Side-chain choices in a minibinder for a phage head-tail adapter protein

A phenylalanine on an N-terminal loop is the landmark of this site on the phage head-tail adapter protein from Methanobrevibacter. The site also includes a second, largely nonpolar loop and strands bearing a tryptophan and two acidic residues.

Target sequence: MTIPLFPNEEMCIYTLENKGYDYYGQNNEYVFKEKASIDMQPYSPSSSLREFGKILEDTYTVIFDIDVEISDTDQIIINNVKYEIVGSVETWNHGVLPHKEMLIKKLRKGDP

The binder has 89 residues and meets the target with its first and third helices.

Starting binder: PSYREKVEELLNFLREAARNGDLSDDQRRQLRRFLRAFRRIIAAAPSLSAEETNARLFRLGRRVSRLLFQVDREVIRRRQRQQRQHHHQ

A model of the two together, with the target as the first chain:
């Protein structure tokens, strides 16, 4: 059974690569890594309070296939909107439906 | 597989989990609600377009799959806690 079972979005994953050093110091840039189907939904206020002690705005839960490579520092683009990964990517390798799960937060215009 | 088959298979996994004692009371109530919703969609299907039927199955399927993922993670965490407790004995 392919995860997600009912995908509603597609994410483009960009990873930070060190391109060496230039005039301004270490040259790092985000490069395209992979595209993956995802199951994306708003992170619930009750879970947010339980996990973080506060309500997180513009935060989403994302479930995707266990074979998708992703690093905690990768940048995510969904429908031309940038997101950052909140915390760690969780791998659930033992169970009925092996999968990966992460939280992402929308980067607002003007955010780094 | 069709959206109907996917939803049905997920519901079957959840029913098995319920038999195994892996669902909380709240999760059992959620499962019962999902089963009712599934039956209502199937009963309404002859009077709906295939597209509308699939849209309803898709929306239900996402909710059902999220419950199954939650249950699956809780079972794994429980087993890990039990393994750690046995290791310290």
């Amino acid at each position: 059974m392919t995860i997600p079972l009912f995908p509603n979005e597609e994410m483009c994953i960009y990873t930070l690569e060190n391109k060496g050093y230039d005039y301004y110091g270490q040259n790092n840039e985000y490069v395209f890594k992979e595209k993956a189907s995802i199951d994306m939904q708003p992170y619930s206020p009750s879970s947010s309070l339980r996990e973080f002690g506060k309500i997180l705005e513009d935060t989403y839960t994302v479930i995707f296939d266990i074979d998708v490579e992703i690093s905690d520092t990768d940048q995510i683009i969904i429908n031309n909107v940038k997101y950052e990964i909140v915390g760690s990517v969780e791998t659930w390798n033992h169970g009925v439906l092996p999968h990966k799960e992460m939280l992402i937060k929308k980067l607002r215009k003007g955010d780094p | 597989p069709s959206y109907r088959e996917k939803v049905e298979e997920l519901l079957n996994f959840l029913r098995e989990a319920a038999r195994n004692g892996d669902l909380s009371d709240d999760q059992r109530r959620q499962l019962r609600r999902f089963l009712r919703a599934f039956r209502r969609i199937i009963a309404a299907a002859p009077s709906l377009s295939a597209e509308e039927t699939n849209a309803r199955l898709f929306r239900l399927g996402r909710r059902v799959s999220r419950l199954l993922f939650q249950v699956d993670r809780e079972v794994i965490r429980r087993r890990q806690r039990q393994q750690r407790q046995h290791h310290h004995q």

All structures and binding effects described here are computed predictions, and none is a laboratory measurement. Each design makes one substitution in the parent sequence, meaning the best binder so far, and is compared with it.

1. Q: What does Arg77Met do in helix 3? A: The design ranks about the same, and the parent sequence stays. Both side chains rest against the target's Trp92, which suggests that this contact needs no positive charge.

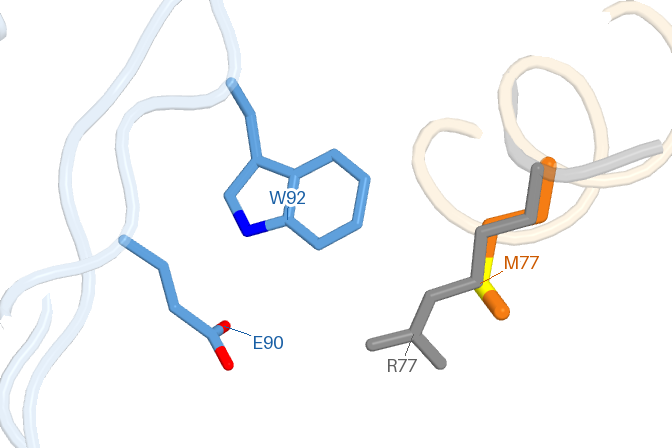
Arg77Met near target Glu90 and Trp92, with the old side chain in gray, the new one in orange and target residues in blue. Dashes in these pictures mark polar contacts in a single prediction; only those that persist from model to model count as bonds in the text.

2. Q: How does Phe58Tyr, which adds a hydroxyl in helix 3, compare? A: Predicted binding is essentially unchanged, so Phe58 remains. Phenylalanine touches the target's Phe6, Pro7 and Asn8. Tyrosine gives up Asn8 but hydrogen-bonds to the Pro7 backbone, apparently an even trade.

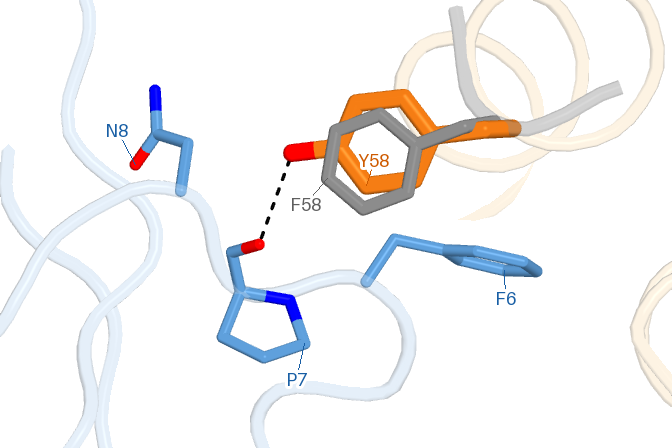
Phe58Tyr beside target Phe6, Pro7 and Asn8.

3. Q: What follows from Gly61Val in helix 3? A: It ranks worse and is set aside. Glycine only grazes the target's Phe6, and a branched side chain may crowd that ring. The variant has no reliably modelled pose, so its contacts cannot confirm this.

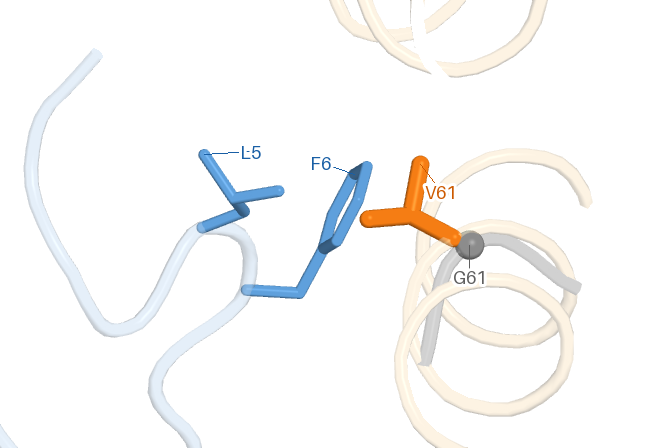
Gly61Val laid onto the parent's pose, with target Leu5 and Phe6.

4. Q: And Gly61Leu, which branches farther from the backbone? A: This also underperforms in silico, again without a dependable pose. Both replacements normally suit a helix better than glycine does, so lack of room near the target's Phe6 is a plausible cause. Gly61 stays.

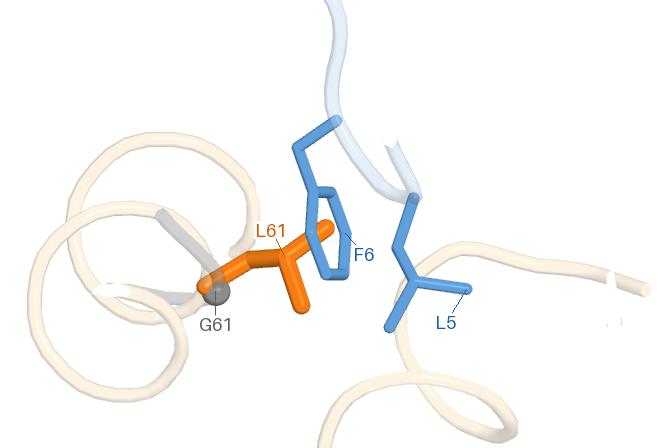
Gly61Leu laid onto the parent's pose, with target Leu5 and Phe6.

5. Q: How does Arg73Gly in helix 3 fare? A: It is predicted to diminish binding and is not kept. Arginine lies against the target's Trp92 and forms a salt bridge with its Glu101. The variant cannot be placed with confidence, but glycine has no side chain for either interaction and may also loosen the helix.

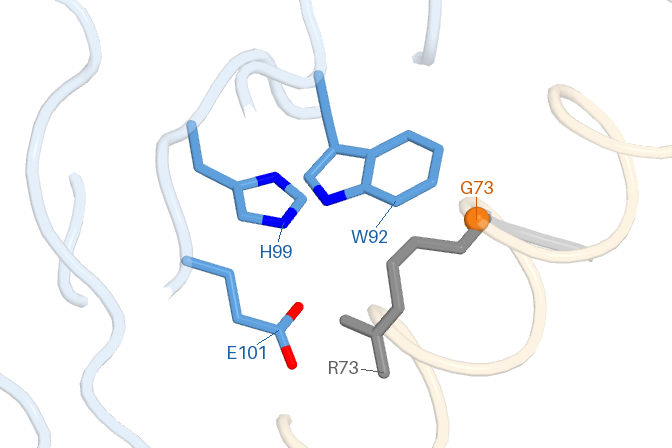
Arg73Gly with target Trp92, His99 and Glu101.

6. Q: What is the effect of Ser65Gln, midway along helix 3? A: The design ranks far better and becomes the parent sequence. Serine scarcely reaches the target's Leu5, Phe6 and Asp39, whereas glutamine settles against Phe6, probably filling spare room. Binder Lys6, Arg62 and Leu68 gain contacts with target Leu5, Gln41 and Val96, respectively. Meanwhile, binder Arg62 leaves target Asn8, and binder Arg66 loses its salt bridge and backbone hydrogen bond to target Asp39.

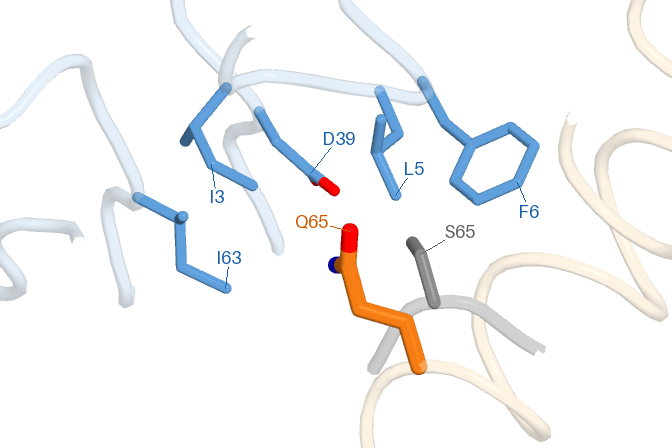
Ser65Gln among target Ile3, Leu5, Phe6, Asp39 and Ile63.

7. Q: With Gln65 in the binder, what does Phe58Tyr do? A: It now ranks worse, and phenylalanine is retained. The parent's ring meets target Phe6 and Pro7, while tyrosine meets only Phe6 and makes no compensating hydrogen bond. The value of a substitution can evidently depend on its neighbours.

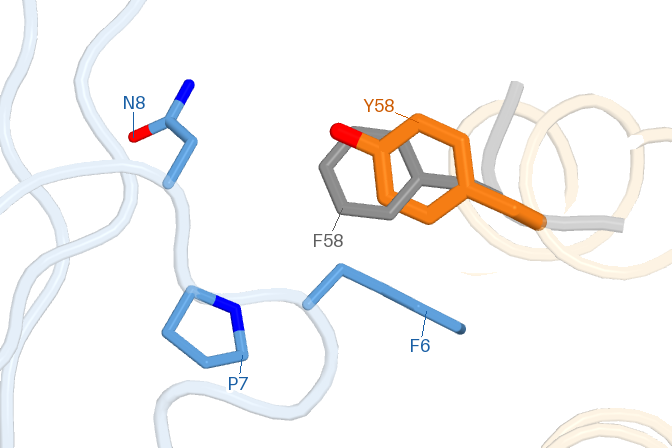
Phe58Tyr with target Phe6, Pro7 and Asn8.

8. Q: How does Arg62Leu in helix 3 compare? A: It outperforms the parent sequence in silico and is carried forward. Arginine touches target Phe6 and Gln41, pairs with Asp39 and hydrogen-bonds to the Mead-free backbone of Met40; leucine simply packs against target Phe6 and Asn8. Binder Gln65 gains hydrogen bonds to the target backbone at Leu5 and Phe6, and binder Phe58 regains Asn8. A closer fit around this loop may outweigh the lost polar bonds, along with the lapsed contacts of binder Glu9 and Leu68 with target Met1 and Val96.

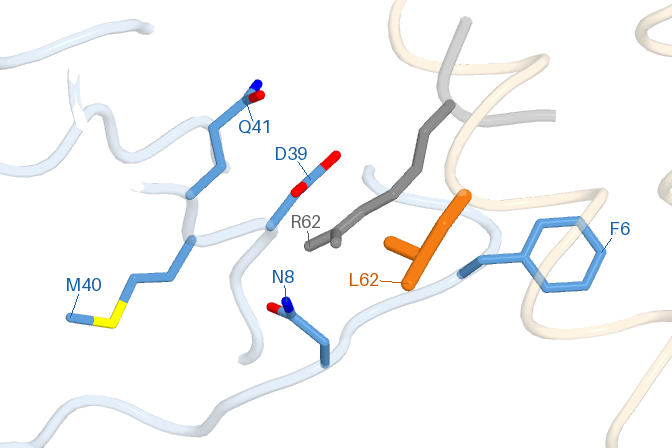
Arg62Leu with target Phe6, Asn8, Asp39, Met40 and Gln41.

9. Q: What comes of Glu9Met in helix 1? A: The ranking hardly moves, and Glu9 stays. Glutamate only skims the target's Met1 and Leu5, while methionine packs against Met1. A contact with a possibly mobile chain end may be worth little.

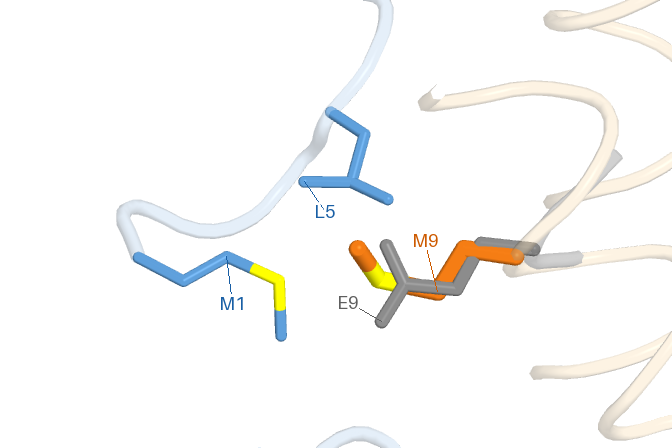
Glu9Met near target Met1 and Leu5.

10. Q: How does Arg77Met fare alongside binder Leu62 and Gln65? A: It again ranks level with the parent sequence and is not adopted. Methionine takes over arginine's contact with target Trp92, with no apparent advantage.

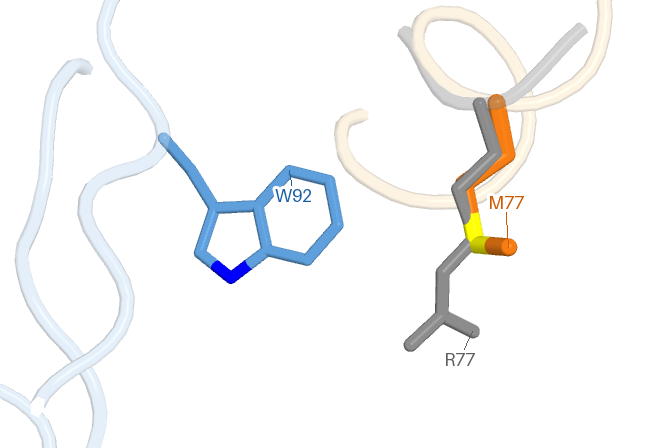
Arg77Met beside target Trp92.

11. Q: What does Asp72Met do in helix 3? A: It is predicted to diminish binding sharply and is dropped. Aspartate sits against target Gly95 and Val96 and hydrogen-bonds to the backbone of Val96 and Leu97. Methionine touches Leu97 but makes neither bond, and binder Ile76 loses target His94. Despite its nonpolar side chains, this loop seems to need a partner for its backbone amides.

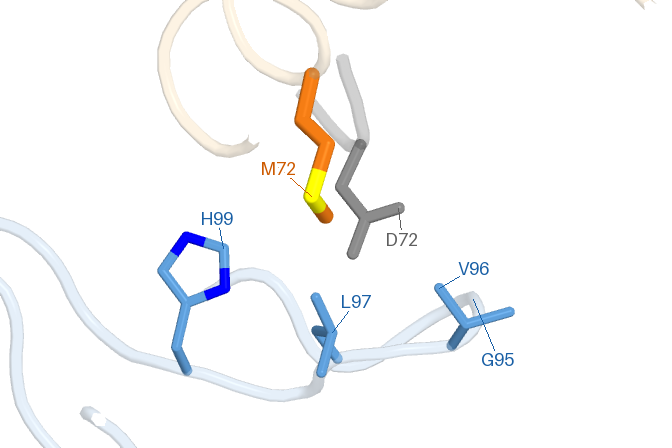
Asp72Met with target Gly95, Val96, Leu97 and His99.

12. Q: What about Arg73Met, which puts a long, uncharged side chain in helix 3? A: The design ranks far worse, so Arg73 remains. Methionine preserves the contact with target Trp92 but loses the salt bridge to Glu101 and a hydrogen bond to His99. Taken with the glycine result, this points to arginine's charged tip as the important part.

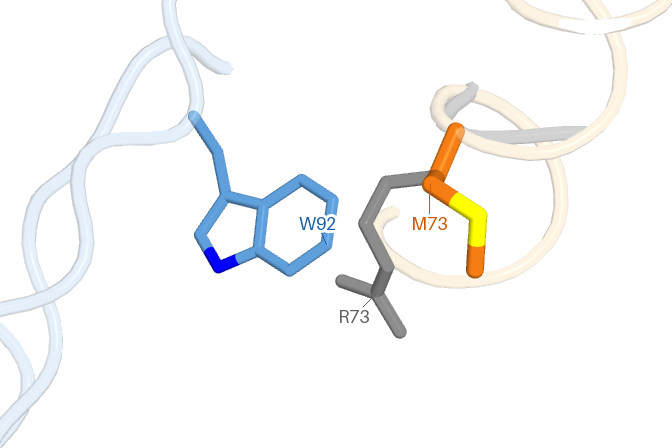
Arg73Met beside target Trp92, with the old binder laid onto the new pose.

13. Q: How does Asp72Val, with its compact side chain, compare? A: It underperforms badly in silico, and Asp72 stays. Valine merely brushes target Val96 and Leu97, and its side chain cannot hydrogen-bond to their backbone. Nonpolar residues of different sizes both fare poorly here, which implicates the missing carboxylate.

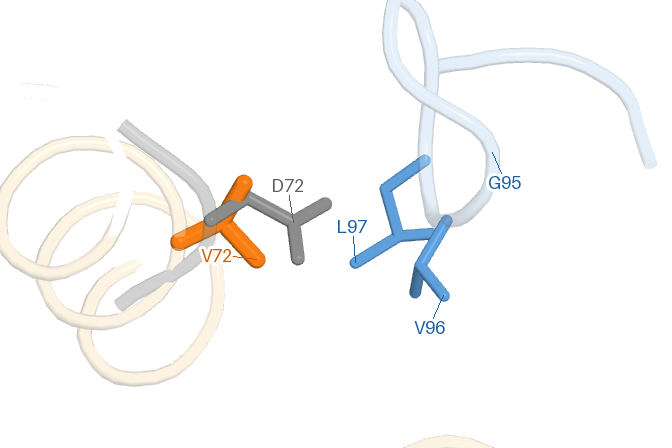
Asp72Val with target Gly95, Val96 and Leu97.

14. Q: What follows from Lys6Met in helix 1? A: Predicted binding holds steady, and the parent sequence stands. Methionine keeps lysine's packing against target Leu5 and Phe6 but lacks its hydrogen bond to the Leu5 backbone, and binder Phe58 slips from target Asn8. Neither lost contact appears essential.

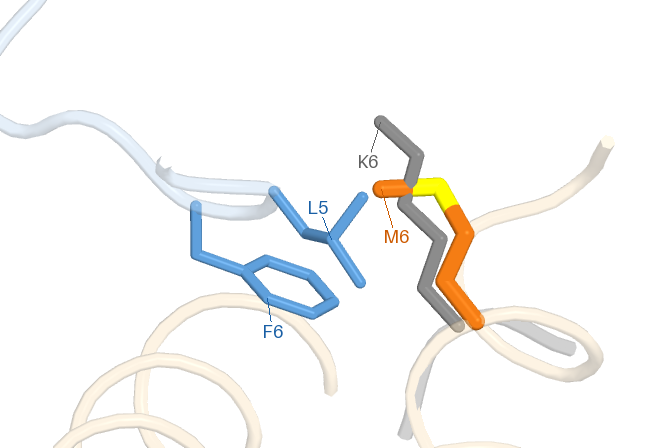
Lys6Met beside target Leu5 and Phe6.

15. Q: What is the effect of Tyr3Asn, near the start of helix 1? A: It ranks about the same and is not carried forward. Asparagine still touches the target's Phe6, as tyrosine does, so an aromatic ring seems optional here.

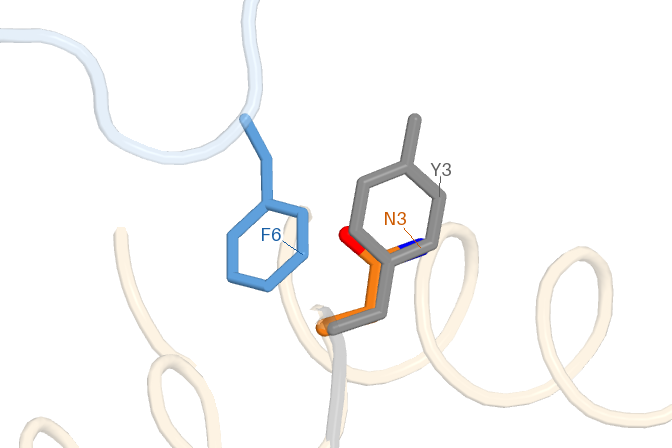
Tyr3Asn beside target Phe6.

16. Q: How does Leu62Phe in helix 3 fare? A: The design ranks far worse, leaving Leu62 in place. Phenylalanine keeps leucine's contacts with target Phe6 and Asn8 and also reaches Asp39. However, binder Gln65 loses its hydrogen bond to Asp39, and binder Phe58 loses target Pro7 and Asn8. The larger ring probably displaces its neighbours.

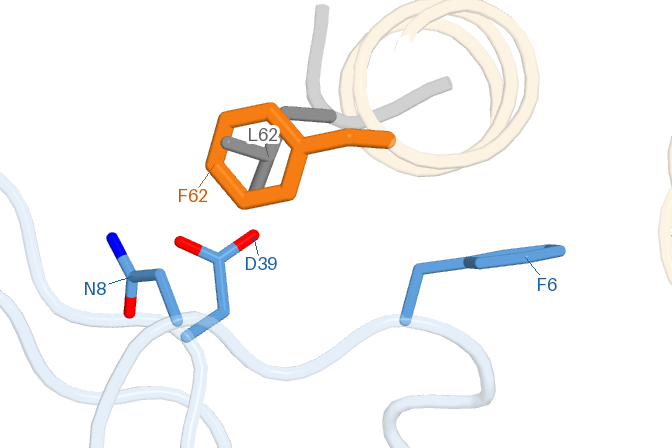
Leu62Phe with target Phe6, Asn8 and Asp39.

17. Q: What does Gln65Arg do in helix 3? A: It is predicted to diminish binding greatly, so Gln65 is kept. Glutamine packs against target Phe6 and hydrogen-bonds to Asp39 and the backbone of Leu5 and Phe6. The variant yields no trustworthy pose, but arginine may be too long, and its side chain cannot accept hydrogen bonds as an amide can.

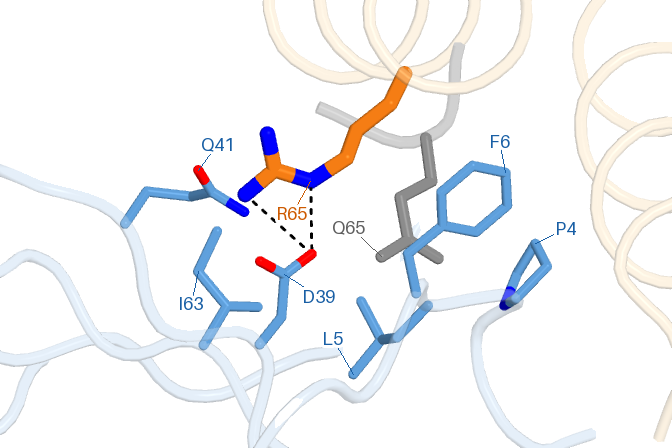
Gln65Arg among target Pro4, Leu5, Phe6, Asp39, Gln41 and Ile63.

18. Q: What comes of Arg66Gln in helix 3? A: It underperforms in silico by a wide margin and is discarded. In this parent, arginine lies against target Asp39 and Gln41, forms a salt bridge with Asp39 and hydrogen-bonds to the Met40 backbone. Glutamine retains only the Gln41 contact, presumably lacking the charge and reach for the rest.

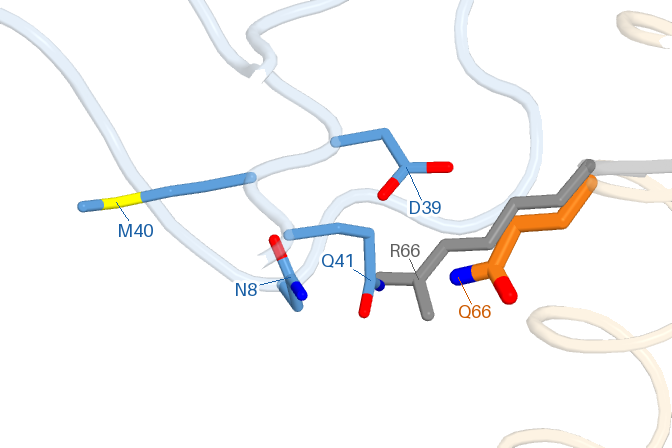
Arg66Gln with target Asn8, Asp39, Met40 and Gln41.

19. Q: How does Leu10Phe in helix 1 compare? A: It ranks far worse, and Leu10 remains. Both residues touch target Leu5, Phe6 and Leu97. Binder Lys6 loses its hydrogen bond to Leu5 and binder Phe58 loses target Asn8, but Lys6Met tolerates the same losses. The contacts therefore leave the result unexplained, though crowding is a possibility.

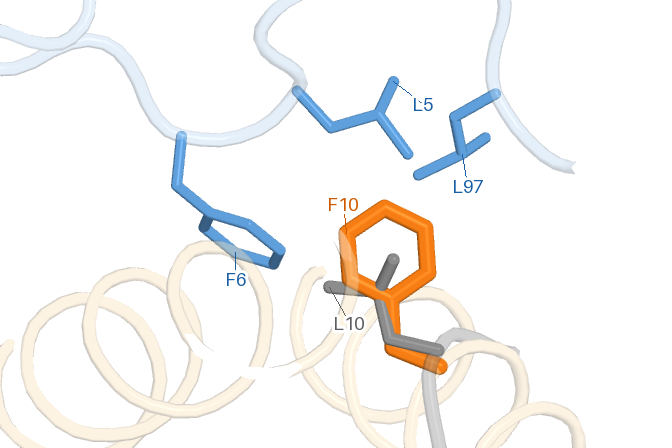
Leu10Phe with target Leu5, Phe6 and Leu97.

The best design overall is Arg62Leu/Ser65Gln, which ranks far better than the starting binder and has a confidently predicted interface.

Final binder: PSYREKVEELLNFLREAARNGDLSDDQRRQLRRFLRAFRRIIAAAPSLSAEETNARLFRLGLRVQRLLFQVDREVIRRRQRQQRQHHHQ

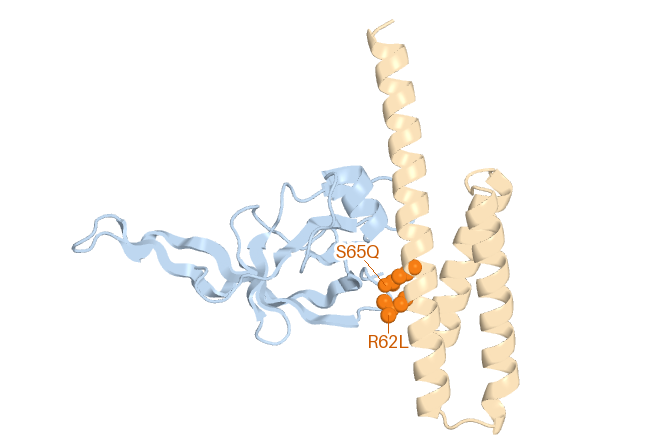
The whole final complex, with the target in pale blue, the binder in pale orange and the Arg62Leu/Ser65Gln side chains as orange spheres.

The predictions favor closely fitted side chains around the target's Leu5 and Phe6: a glutamine at binder position 65 to hydrogen-bond with the loop, leucines at 10 and 62, and glycine at 61. Binder Phe58 adds packing, as does the untested Phe69 against target Ile3, Pro4, Ile63, Leu97 and His99. They also favor charged binder residues with specific partners: Arg66 for target Asp39, Asp72 for the backbone of target Val96 and Leu97, and Arg73 for target Glu101 and His99.

Binder positions 3, 6, 9 and 77 tolerate the replacements tried, without benefit. The choices to avoid, according to the predictions, are extra bulk at 10 and 61, an aromatic ring at 62, arginine at 65, tyrosine at 58 once Gln65 is present, and removal of the charged groups at 66, 72 and 73.